# Swapping residues in a nanobody against an NTF2 family protein

The target is a nuclear transport factor 2 family protein from Paenibacillus.

Target sequence, numbered sequentially from 1: MAQNDIEAGLPQTIRDFFRASNAHRTEDLLACFADNGEVLDDGGRYEGRDMIRAWSGQNYIGARVHAEPIGMEPREGEWAVQVDITGDYPGGPYRFWFCFTLDQGRISKLEIMEVSA

Starting nanobody, numbered the same way: QVQLVESGGGLVQAGGSLKVSCAASGRTFPLYAVAWFRQAPGKEREFVSGINIRGDTKYADSVKGRFTISRDNTKNTVSLQMDSLKPEDTAVYYCAAVRLSVFITEPPEGYRYWGQGTQVTVSS

Predicted starting complex, target first:
């Protein structure tokens, strides 16, 4: 079914995250996170908004990604979202899990993992 | 996550050429920036050359004009063509990688994954 059906099942904060991602609006992206939120990506840990900004500029918005949710597995306070990623680099889409933990309506943790083959 | 394996090292006369290659595992290797580092006995590991996910390249001043880095994402390889080799190029050469880097980072701490190294020896 269409992309929009997957997004309709996501909390507003996670929908805002993907909107900010795809609009390449760094401060809107950071506003989705709790003050002490963190990103875990490929063995790196980026805690707090300054570190998340650096991660995004190096690895995410800086690569001008387009992140397209294609599936999700909700549970209490946590969401595993399957995402197709393209960007300003050859190849793709590349498929990842974006696993969100929410705390009081803000992202306290985002863990990015490759989808197993 | 990626495993890296270097190959192509060996013994070569000064003025000669050698190609070292870094083979990587993983379906997402095209999303990895890759750099070559080298370490001579008793010295610090130093940056030689890097290539980012867009294909932009960077070279240490000591190798610029003599070494050429390239990548082939269909074969999951990054290669370093080393021409006009000098005895001071003698070292173990390591490839290193980090995911989704649009920068070419020179400090070794910027890289998450490392190969085991391949010895290059340049005799006079």
């Amino acid at each position: 079914m269409a992309q929009n059906d997957i997004e309709a099942g996501l909390p507003q904060t996670i929908r805002d995250f993907f909107r900010a991602s795809n609009a390449h609006r760094t401060e809107d992206l950071l506003a989705c996170f709790a003050d002490n939120g963190e990103v875990l990506d490929d063995g790196g840990r980026y805690e707090g908004r300054d570190m998340i900004r650096a991660w995004s500029g190096q690895n995410y918005i800086g690569a001008r990604v387009h992140a397209e949710p294609i599936g999700m597995e909700p549970r209490e306070g946590e969401w595993a979202v399957q995402v197709d990623i393209t960007g300003d680099y050859p190849g793709g889409p590349y498929r990842f899990w974006f696993c969100f933990t929410l705390d009081q309506g803000r992202i306290s943790k985002l863990e990015i993992m490759e989808v197993s083959a | 996550q990626v495993q890296l394996v270097e190959s192509g090292g060996g013994l070569v006369q000064a003025g000669g050429s050698l190609k070292v290659s870094c083979a990587a595992s993983g379906r997402t290797f095209p999303l990895y920036a890759v750099a070559w580092f080298r370490q001579a006995p008793g010295k610090e590991r130093e940056f030689v050359s890097g290539i980012n996910i867009r294909g932009d390249t960077k070279y240490a001043d000591s190798v610029k004009g003599r070494f050429t880095i390239s990548r082939d994402n269909t074969k999951n390889t990054v290669s370093l063509q080393m021409d006009s080799l000098k005895p001071e190029d003698t070292a173990v050469y390591y490839c290193a990688a980090v995911r989704l880097s649009v920068f070419i980072t020179e400090p070794p701490e910027g890289y998450r994954y490392w190969g085991q190294g391949t010895q290059v020896t340049v005799s006079s």

Every structure and every binding outcome described here is computed from models, not measured, so each should be read as a prediction.

1. Due to Ile53→Tyr, the predicted interaction with the target is essentially undisturbed. Residue 53 of the binder sits in CDR2, where the parent's isoleucine packs on the target's Tyr89. The new tyrosine keeps that contact and adds Ala63. Elsewhere, the binder's Arg99 gains a salt bridge with Asp42 and a backbone hydrogen bond to Asn59, and Val102 now packs on Gly62. Both side chains offer a nonpolar surface to Tyr89, which may be why they rank alike. The swap is not carried forward, and the starting design remains the parent.

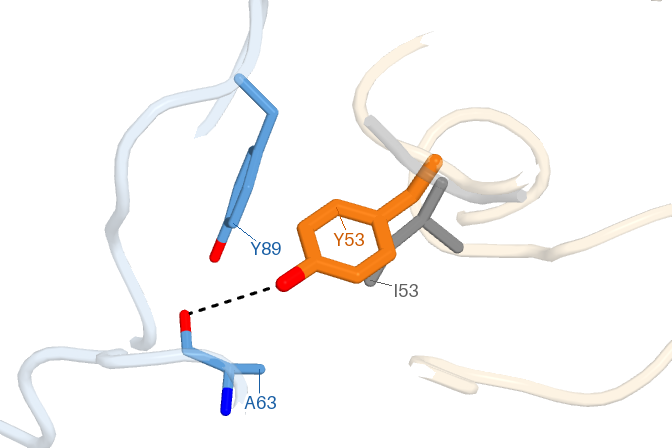
Ile53→Tyr in close-up, with the old side chain in gray, the new one in orange and the target's Ala63 and Tyr89 in blue. The close-ups each come from a single predicted structure, whose polar contacts are dashed; some don't hold up in repeat predictions, and the text doesn't count them.

2. Ser101→Gly leaves the binder a stronger one, by prediction. This CDR3 position lies beside the target's Gln58 and Asn59, and both the serine and the glycine make only slight contact with them. The change appears next door, where the binder's Phe103 gains a backbone hydrogen bond to Gln58. Glycine is the smallest and most flexible residue, so it may let the loop settle closer to the target. This design becomes the parent, with Gly101 in place.

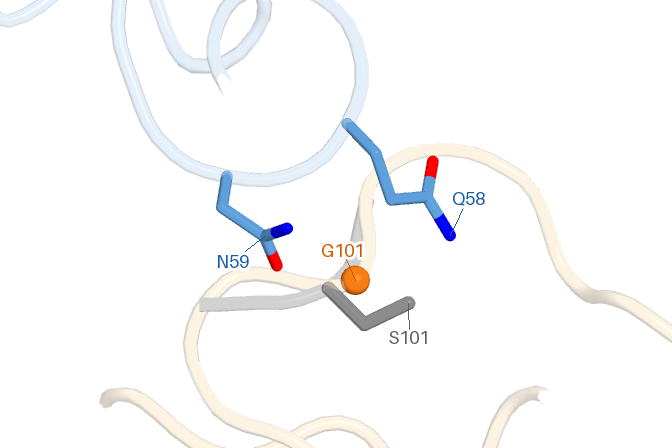
Ser101→Gly in close-up, beside the target's Gln58 and Asn59.

3. Consider Gly101→Arg. Relative to the parent, the predicted affinity of this binder for the target is lowered. The arginine does make contacts of its own, hydrogen bonding to and packing on Gln58. But Val102 loses its paired backbone hydrogen bonds with Gln58 and its packing there, and Phe103 loses its backbone hydrogen bond to the same residue. Small gains elsewhere, Thr28 on Phe96 and Arg54 on Tyr89, do not make up for this. A long, charged side chain is probably too bulky for this spot. The parent keeps Gly101.

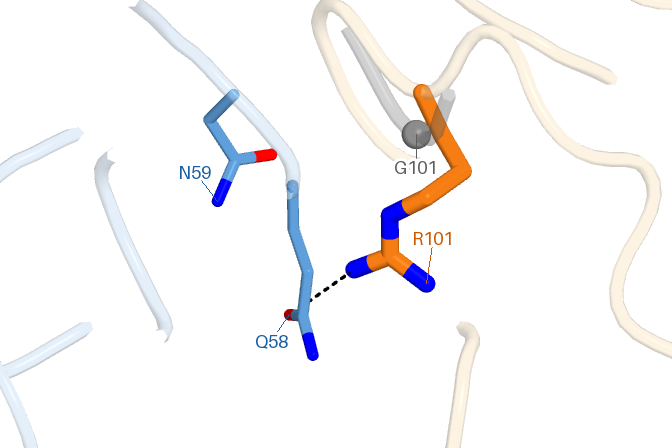
Gly101→Arg in close-up, beside the target's Gln58 and Asn59.

4. The binder bearing Arg112→His performs like the parent in the predictions. Residue 112 is near the end of CDR3, where the parent's arginine only grazes Asp42, Gly43 and Gly44 of the target. The histidine's side chain instead hydrogen bonds to the backbone of Asp42. Both side chains are polar and can hydrogen bond, which may explain why the exchange costs nothing and gains nothing. Arg112 stays in the parent.

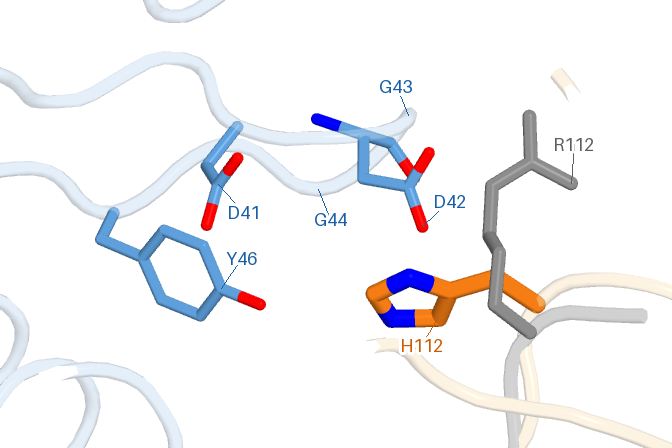
Arg112→His in close-up, with the target's Asp41, Asp42, Gly43, Gly44 and Tyr46.

5. Predicted affinity after Tyr32→Asn + Arg99→Tyr stands far below that of the parent. In the parent, Tyr32 in CDR1 hydrogen bonds to Asp42 and packs on it, while Arg99 in CDR3 forms salt bridges with Asp41, Asp42 and Glu114 and packs on Asp42 and Phe96. The new design cannot be placed on the target with confidence, so its contacts cannot be read. Tyrosine has no positive charge to offer three acidic residues, a likely part of the problem, but the pair does not show which swap matters more. Neither is kept.

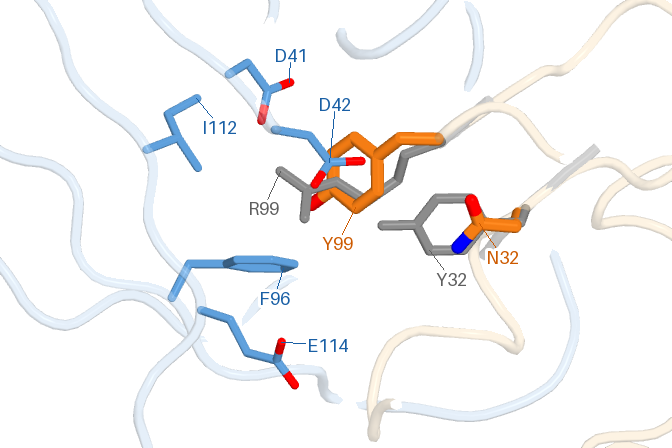
Tyr32→Asn and Arg99→Tyr in close-up, with the target's Asp41, Asp42, Phe96, Ile112 and Glu114.

6. Due to Tyr32→Ile, the predicted interaction is severely undermined. This time position 32 changes alone, with Arg99 intact, and again the model gives no trustworthy placement. Isoleucine is nonpolar and cannot replace the hydrogen bond that Tyr32 makes to the target's Asp42, a plausible reason for the collapse. The result shows that a change at 32 can be enough to spoil the design, though it leaves the share of Arg99→Tyr in the previous pair unknown. Tyr32 stays.

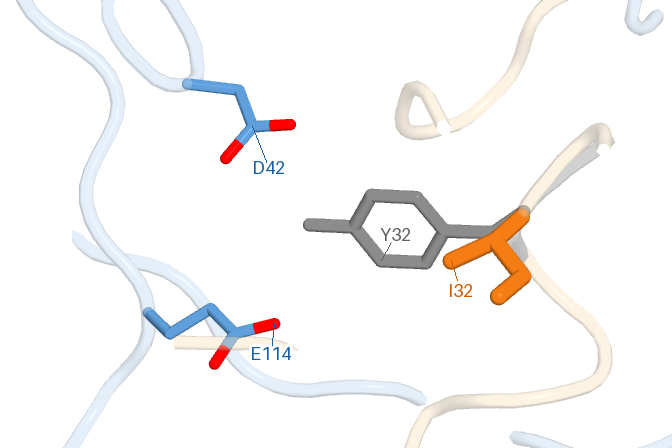
Tyr32→Ile in close-up, with the target's Asp42 and Glu114.

7. Thr28→Leu + Leu100→Ile leaves the binder a stronger one, by prediction. In CDR1, Thr28 hydrogen bonds to and packs on Glu114; Leu28 gives up the hydrogen bond but packs on Phe96 as well as Glu114. In CDR3, Leu100 packs on Asn59 and Tyr89, whereas Ile100 keeps only Asn59. Around them, the side chain of Arg27 now hydrogen bonds to the backbone of Val115, Arg54 packs on Tyr89, and Gly101 forms paired backbone hydrogen bonds with Gln58. A nonpolar leucine suits the aromatic Phe96, but the two swaps were not tested apart, so the credit is shared. Both enter the new parent.

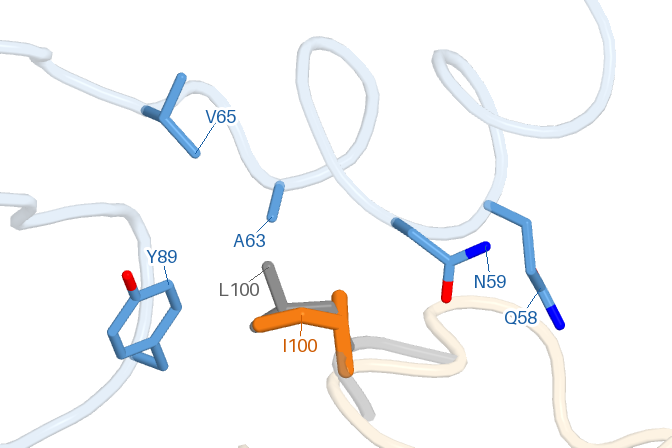
Leu100→Ile in close-up, from the design that also carries Thr28→Leu, with the target's Gln58, Asn59, Ala63, Val65 and Tyr89.

8. Consider Leu31→Ile + Arg99→Trp. Relative to the parent, the predicted affinity of this binder is greatly lowered. Trp99 still hydrogen bonds to Asp41 and packs on Asp42 and Phe96, but the salt bridges with Asp41, Asp42 and Glu114 are gone. Ile31, in CDR1, holds Tyr89 and Tyr94 but loses Phe96. Backbone hydrogen bonds from Gln1 and Gly101 vanish too, as does one from Tyr113's side chain, while Arg54 gains a salt bridge with Asp88. The lost positive charge at 99 is the likeliest cause, though the pair does not prove it. Both swaps are dropped.

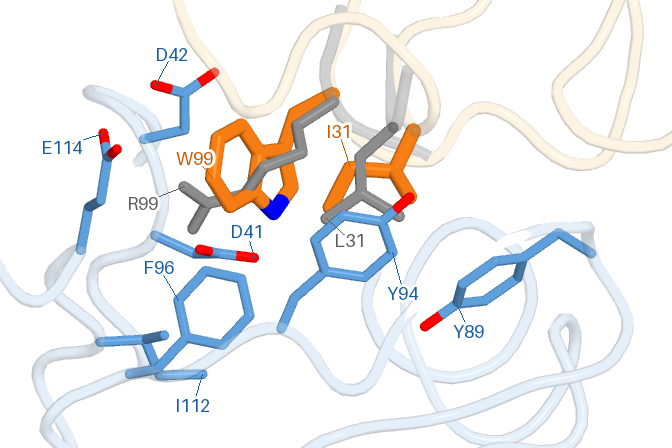
Leu31→Ile and Arg99→Trp in close-up, with the target's Asp41, Asp42, Tyr89, Tyr94, Phe96, Ile112 and Glu114.

9. The binder bearing Val102→Thr + Arg112→Gln falls far short of the parent in the predictions. Both positions are in CDR3. Thr102 keeps the paired backbone hydrogen bonds with Gln58 and adds one from its side chain to that residue's backbone, but no longer packs on Ala63. Gln112 trades packing on Gly43 for a side-chain hydrogen bond to its backbone. Threonine is more polar than valine and may suit Ala63 less well, yet these modest changes do not account for so large a drop. The parent is unchanged.

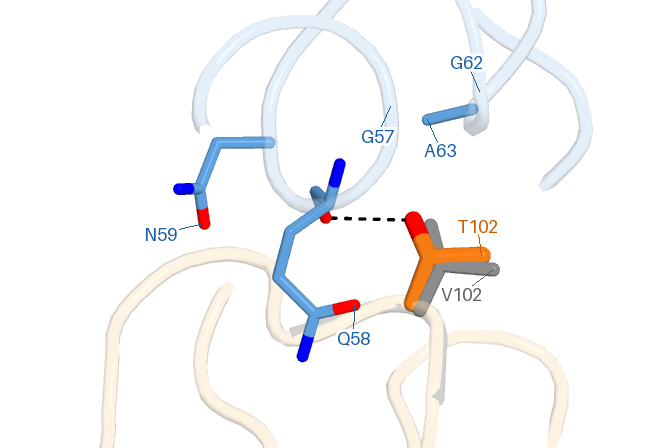
Val102→Thr in close-up, from the design that also carries Arg112→Gln, with the target's Gly57, Gln58, Asn59, Gly62 and Ala63.

10. Predicted affinity after Leu31→Phe + Arg112→His stands far below that of the parent. Phe31 packs on the same three aromatic residues as Leu31: Tyr89, Tyr94 and Phe96. His112 still packs on Gly43 and adds a side-chain hydrogen bond to the backbone of Asp42. The contact list therefore shows no loss to explain the result. Since histidine at 112 was neutral by itself in an earlier parent, suspicion falls on the larger phenylalanine, perhaps too bulky here. Leu31 and Arg112 both stay.

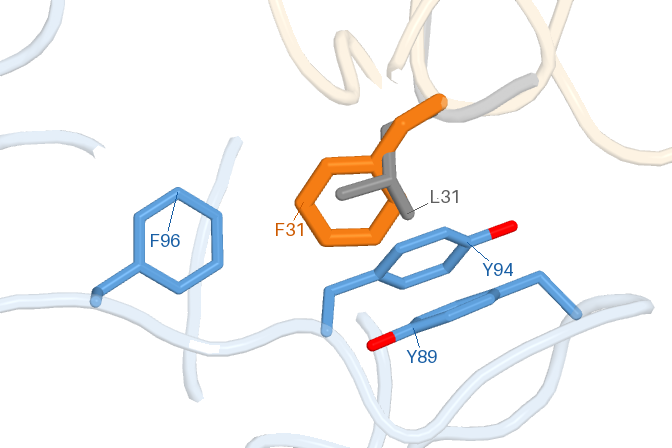
Leu31→Phe in close-up, from the design that also carries Arg112→His, with the target's Tyr89, Tyr94 and Phe96.

11. Due to Pro30→Met + Arg54→Leu, the predicted interaction is undermined. In CDR1, Met30 packs on Tyr94, which Pro30 only brushes. In CDR2, Arg54 packs on Asp88 and Tyr89, while Leu54 reaches only Tyr89. Leucine is nonpolar and has nothing polar to offer near Asp88, a possible reason for the loss, but the two swaps cannot be separated. Neither is carried forward.

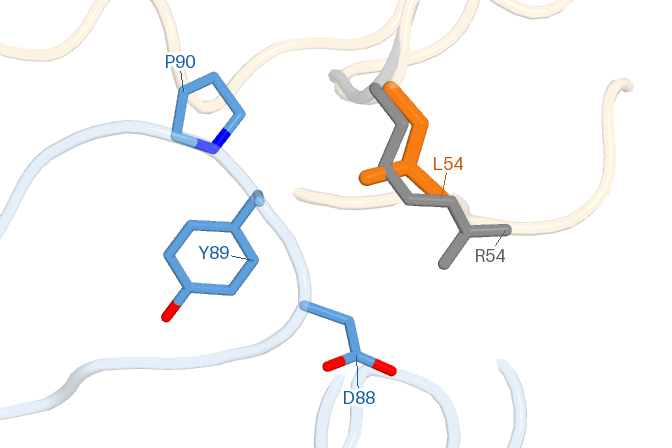
Arg54→Leu in close-up, from the design that also carries Pro30→Met, with the target's Asp88, Tyr89 and Pro90.

12. Ala33→Ser + Arg54→Gln leaves the binder a stronger one, by prediction. Residue 33, in CDR1, has no lasting contact with the target before or after. At 54, the arginine's packing on Asp88 and Tyr89 gives way to a hydrogen bond from the glutamine's side chain to the backbone of Asp88. There are losses as well: Gln1's backbone hydrogen bond to Asp42, and Tyr32's hydrogen bond to and packing on that residue. Glutamine's polar, uncharged side chain seems to suit position 54, though the part played by Ser33 is unknown. Both swaps join the parent.

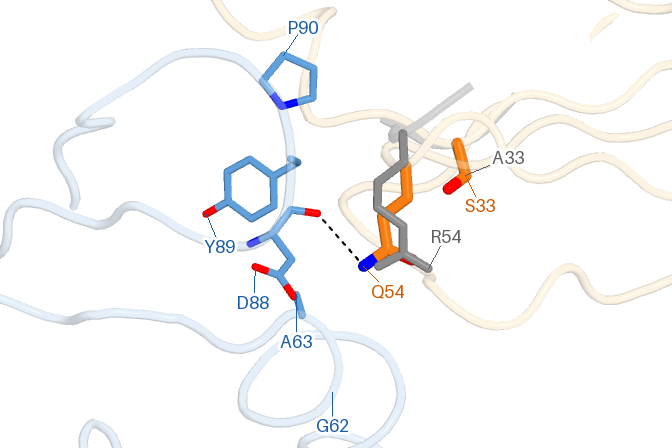
Ala33→Ser and Arg54→Gln in close-up, with the target's Gly62, Ala63, Asp88, Tyr89 and Pro90.

13. Consider Arg112→His, now in the new parent. Relative to that parent, the predicted affinity is neither raised nor lowered. Arg112's side chain hydrogen bonds to the backbone of Asp42 and packs on Gly43; His112 keeps the hydrogen bond and loses the packing. Gln1 and Tyr32 regain their contacts with Asp42, with no visible benefit to the ranking. The shared ability to hydrogen bond again fits the tie. Arg112 stays.

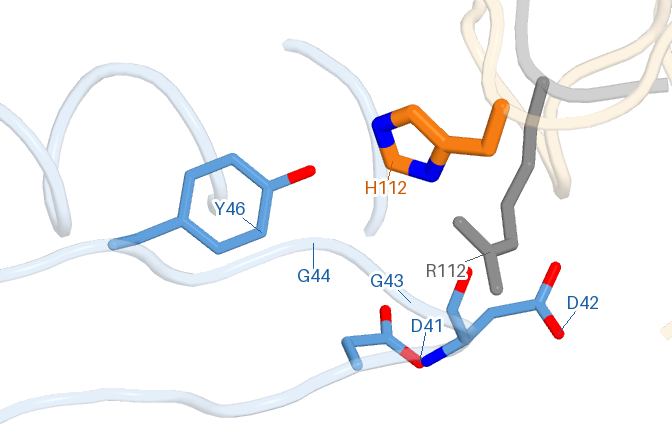
Arg112→His in close-up, with the target's Asp41, Asp42, Gly43, Gly44 and Tyr46.

14. The binder bearing Pro30→Phe underperforms the parent in the predictions. The phenylalanine packs on Tyr94, where the proline makes only a glancing contact, and Tyr32 gains a hydrogen bond to Asp42. On contacts alone this should look like progress, so they do not explain the result. Proline is unusually rigid, and losing that rigidity in CDR1 may carry a cost. Pro30 stays.

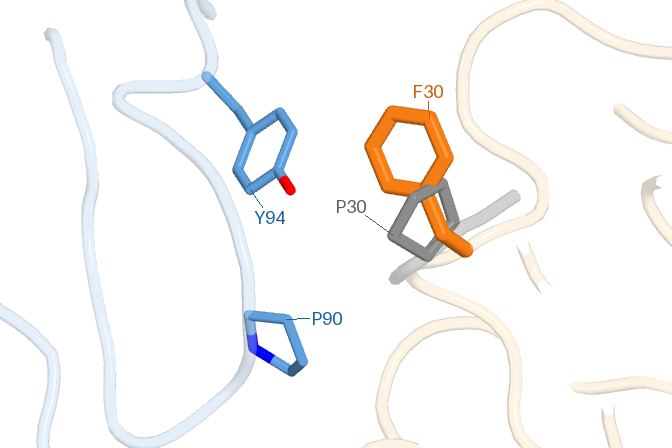
Pro30→Phe in close-up, with the target's Pro90 and Tyr94.

15. Predicted affinity after Ile53→Leu + Gly101→Asp stands below that of the parent. Leu53 packs on Tyr89 just as Ile53 does. At 101, the glycine's backbone hydrogen bonds to Gln58 and Asn59 are replaced by a hydrogen bond to Gln58 and packing on it. Val102 and Phe103 each lose a backbone hydrogen bond to Gln58, while Thr105 gains a hydrogen bond there. As with arginine earlier, a larger, charged side chain at 101 seems to disturb the backbone contacts, though Leu53 may contribute. Neither swap is kept.

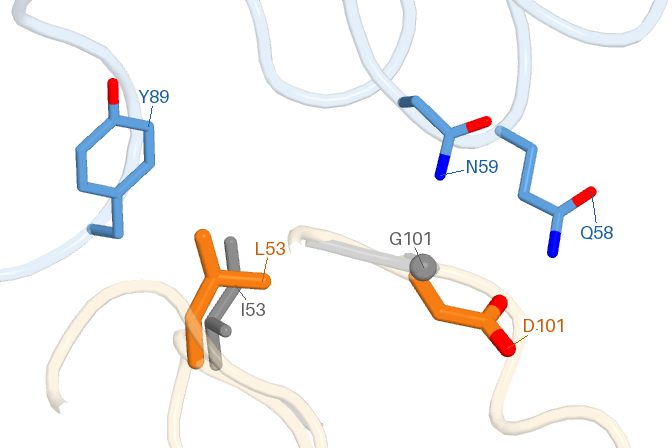
Ile53→Leu and Gly101→Asp in close-up, with the target's Gln58, Asn59 and Tyr89.

16. Due to Leu31→Thr + Tyr32→Phe, the predicted interaction is undermined. Thr31 still packs on Tyr89 and Tyr94 but loses Phe96. Phe32, like the parent's Tyr32, touches the target only lightly. Elsewhere, Arg99 loses its salt bridge with Glu114 and Val102 its packing on Gly62, while Ile100 gains Tyr89. Threonine is smaller and more polar than leucine, a poorer match for an aromatic patch, but the pair leaves the blame undivided. The parent stands.

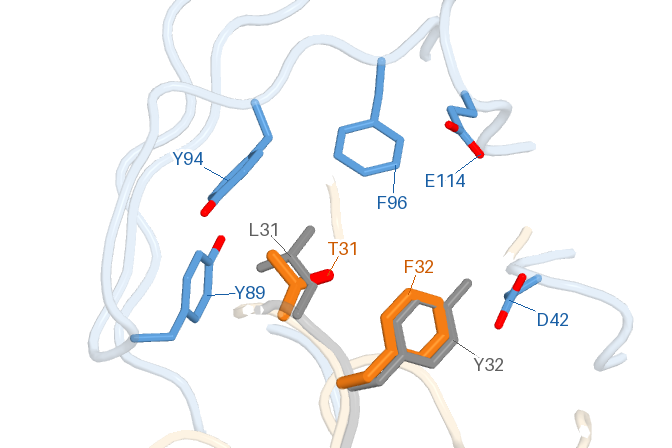
Leu31→Thr and Tyr32→Phe in close-up, with the target's Asp42, Tyr89, Tyr94, Phe96 and Glu114.

The best design overall is the one from paragraph 12. It carries Thr28→Leu, Ala33→Ser, Arg54→Gln, Leu100→Ile and Ser101→Gly, and its predicted affinity is far above that of the starting nanobody.

Final sequence: QVQLVESGGGLVQAGGSLKVSCAASGRLFPLYSVAWFRQAPGKEREFVSGINIQGDTKYADSVKGRFTISRDNTKNTVSLQMDSLKPEDTAVYYCAAVRIGVFITEPPEGYRYWGQGTQVTVSS

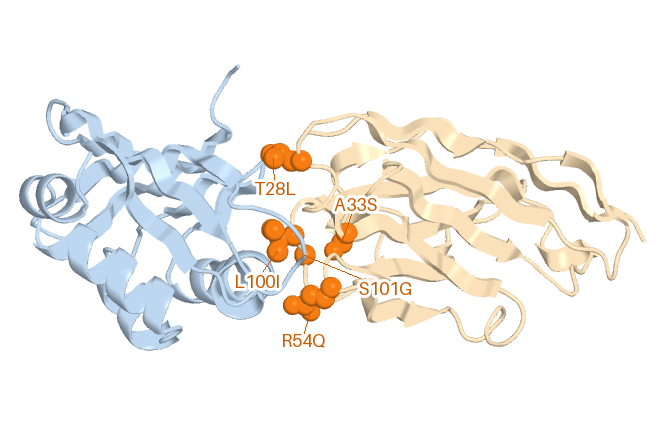
The whole final complex, with the target in pale blue, the binder in pale orange and the side chains that differ from the start as orange spheres.

What does this target want from a binder? The predictions favor a positive charge at 99, where arginine meets the target's Asp41, Asp42 and Glu114; tyrosine and tryptophan both came with large losses, though always beside a second swap. They favor leucine at 31 against Tyr89, Tyr94 and Phe96, since isoleucine, phenylalanine and threonine all fared worse, again only in pairs. Leucine at 28 extends that nonpolar patch, with its credit shared with isoleucine at 100.

Along Gln58, the predictions favor glycine at 101, so that the CDR3 backbone can do the bonding, and valine at 102. Large or charged side chains at 101 are best avoided. Tyrosine is the safe choice at 32, even though its contact with Asp42 comes and goes between models, and proline is the safe choice at 30. At 54, glutamine looks better than arginine and leucine looks poor, both judged from pairs. Position 53 accepts isoleucine or tyrosine, and 112 accepts arginine or histidine, so neither swap offers a predicted gain.

The broader lesson is that a new contact is not a gain in itself. Several swaps that added one still ranked lower, most clearly where they disturbed the backbone bonds to Gln58.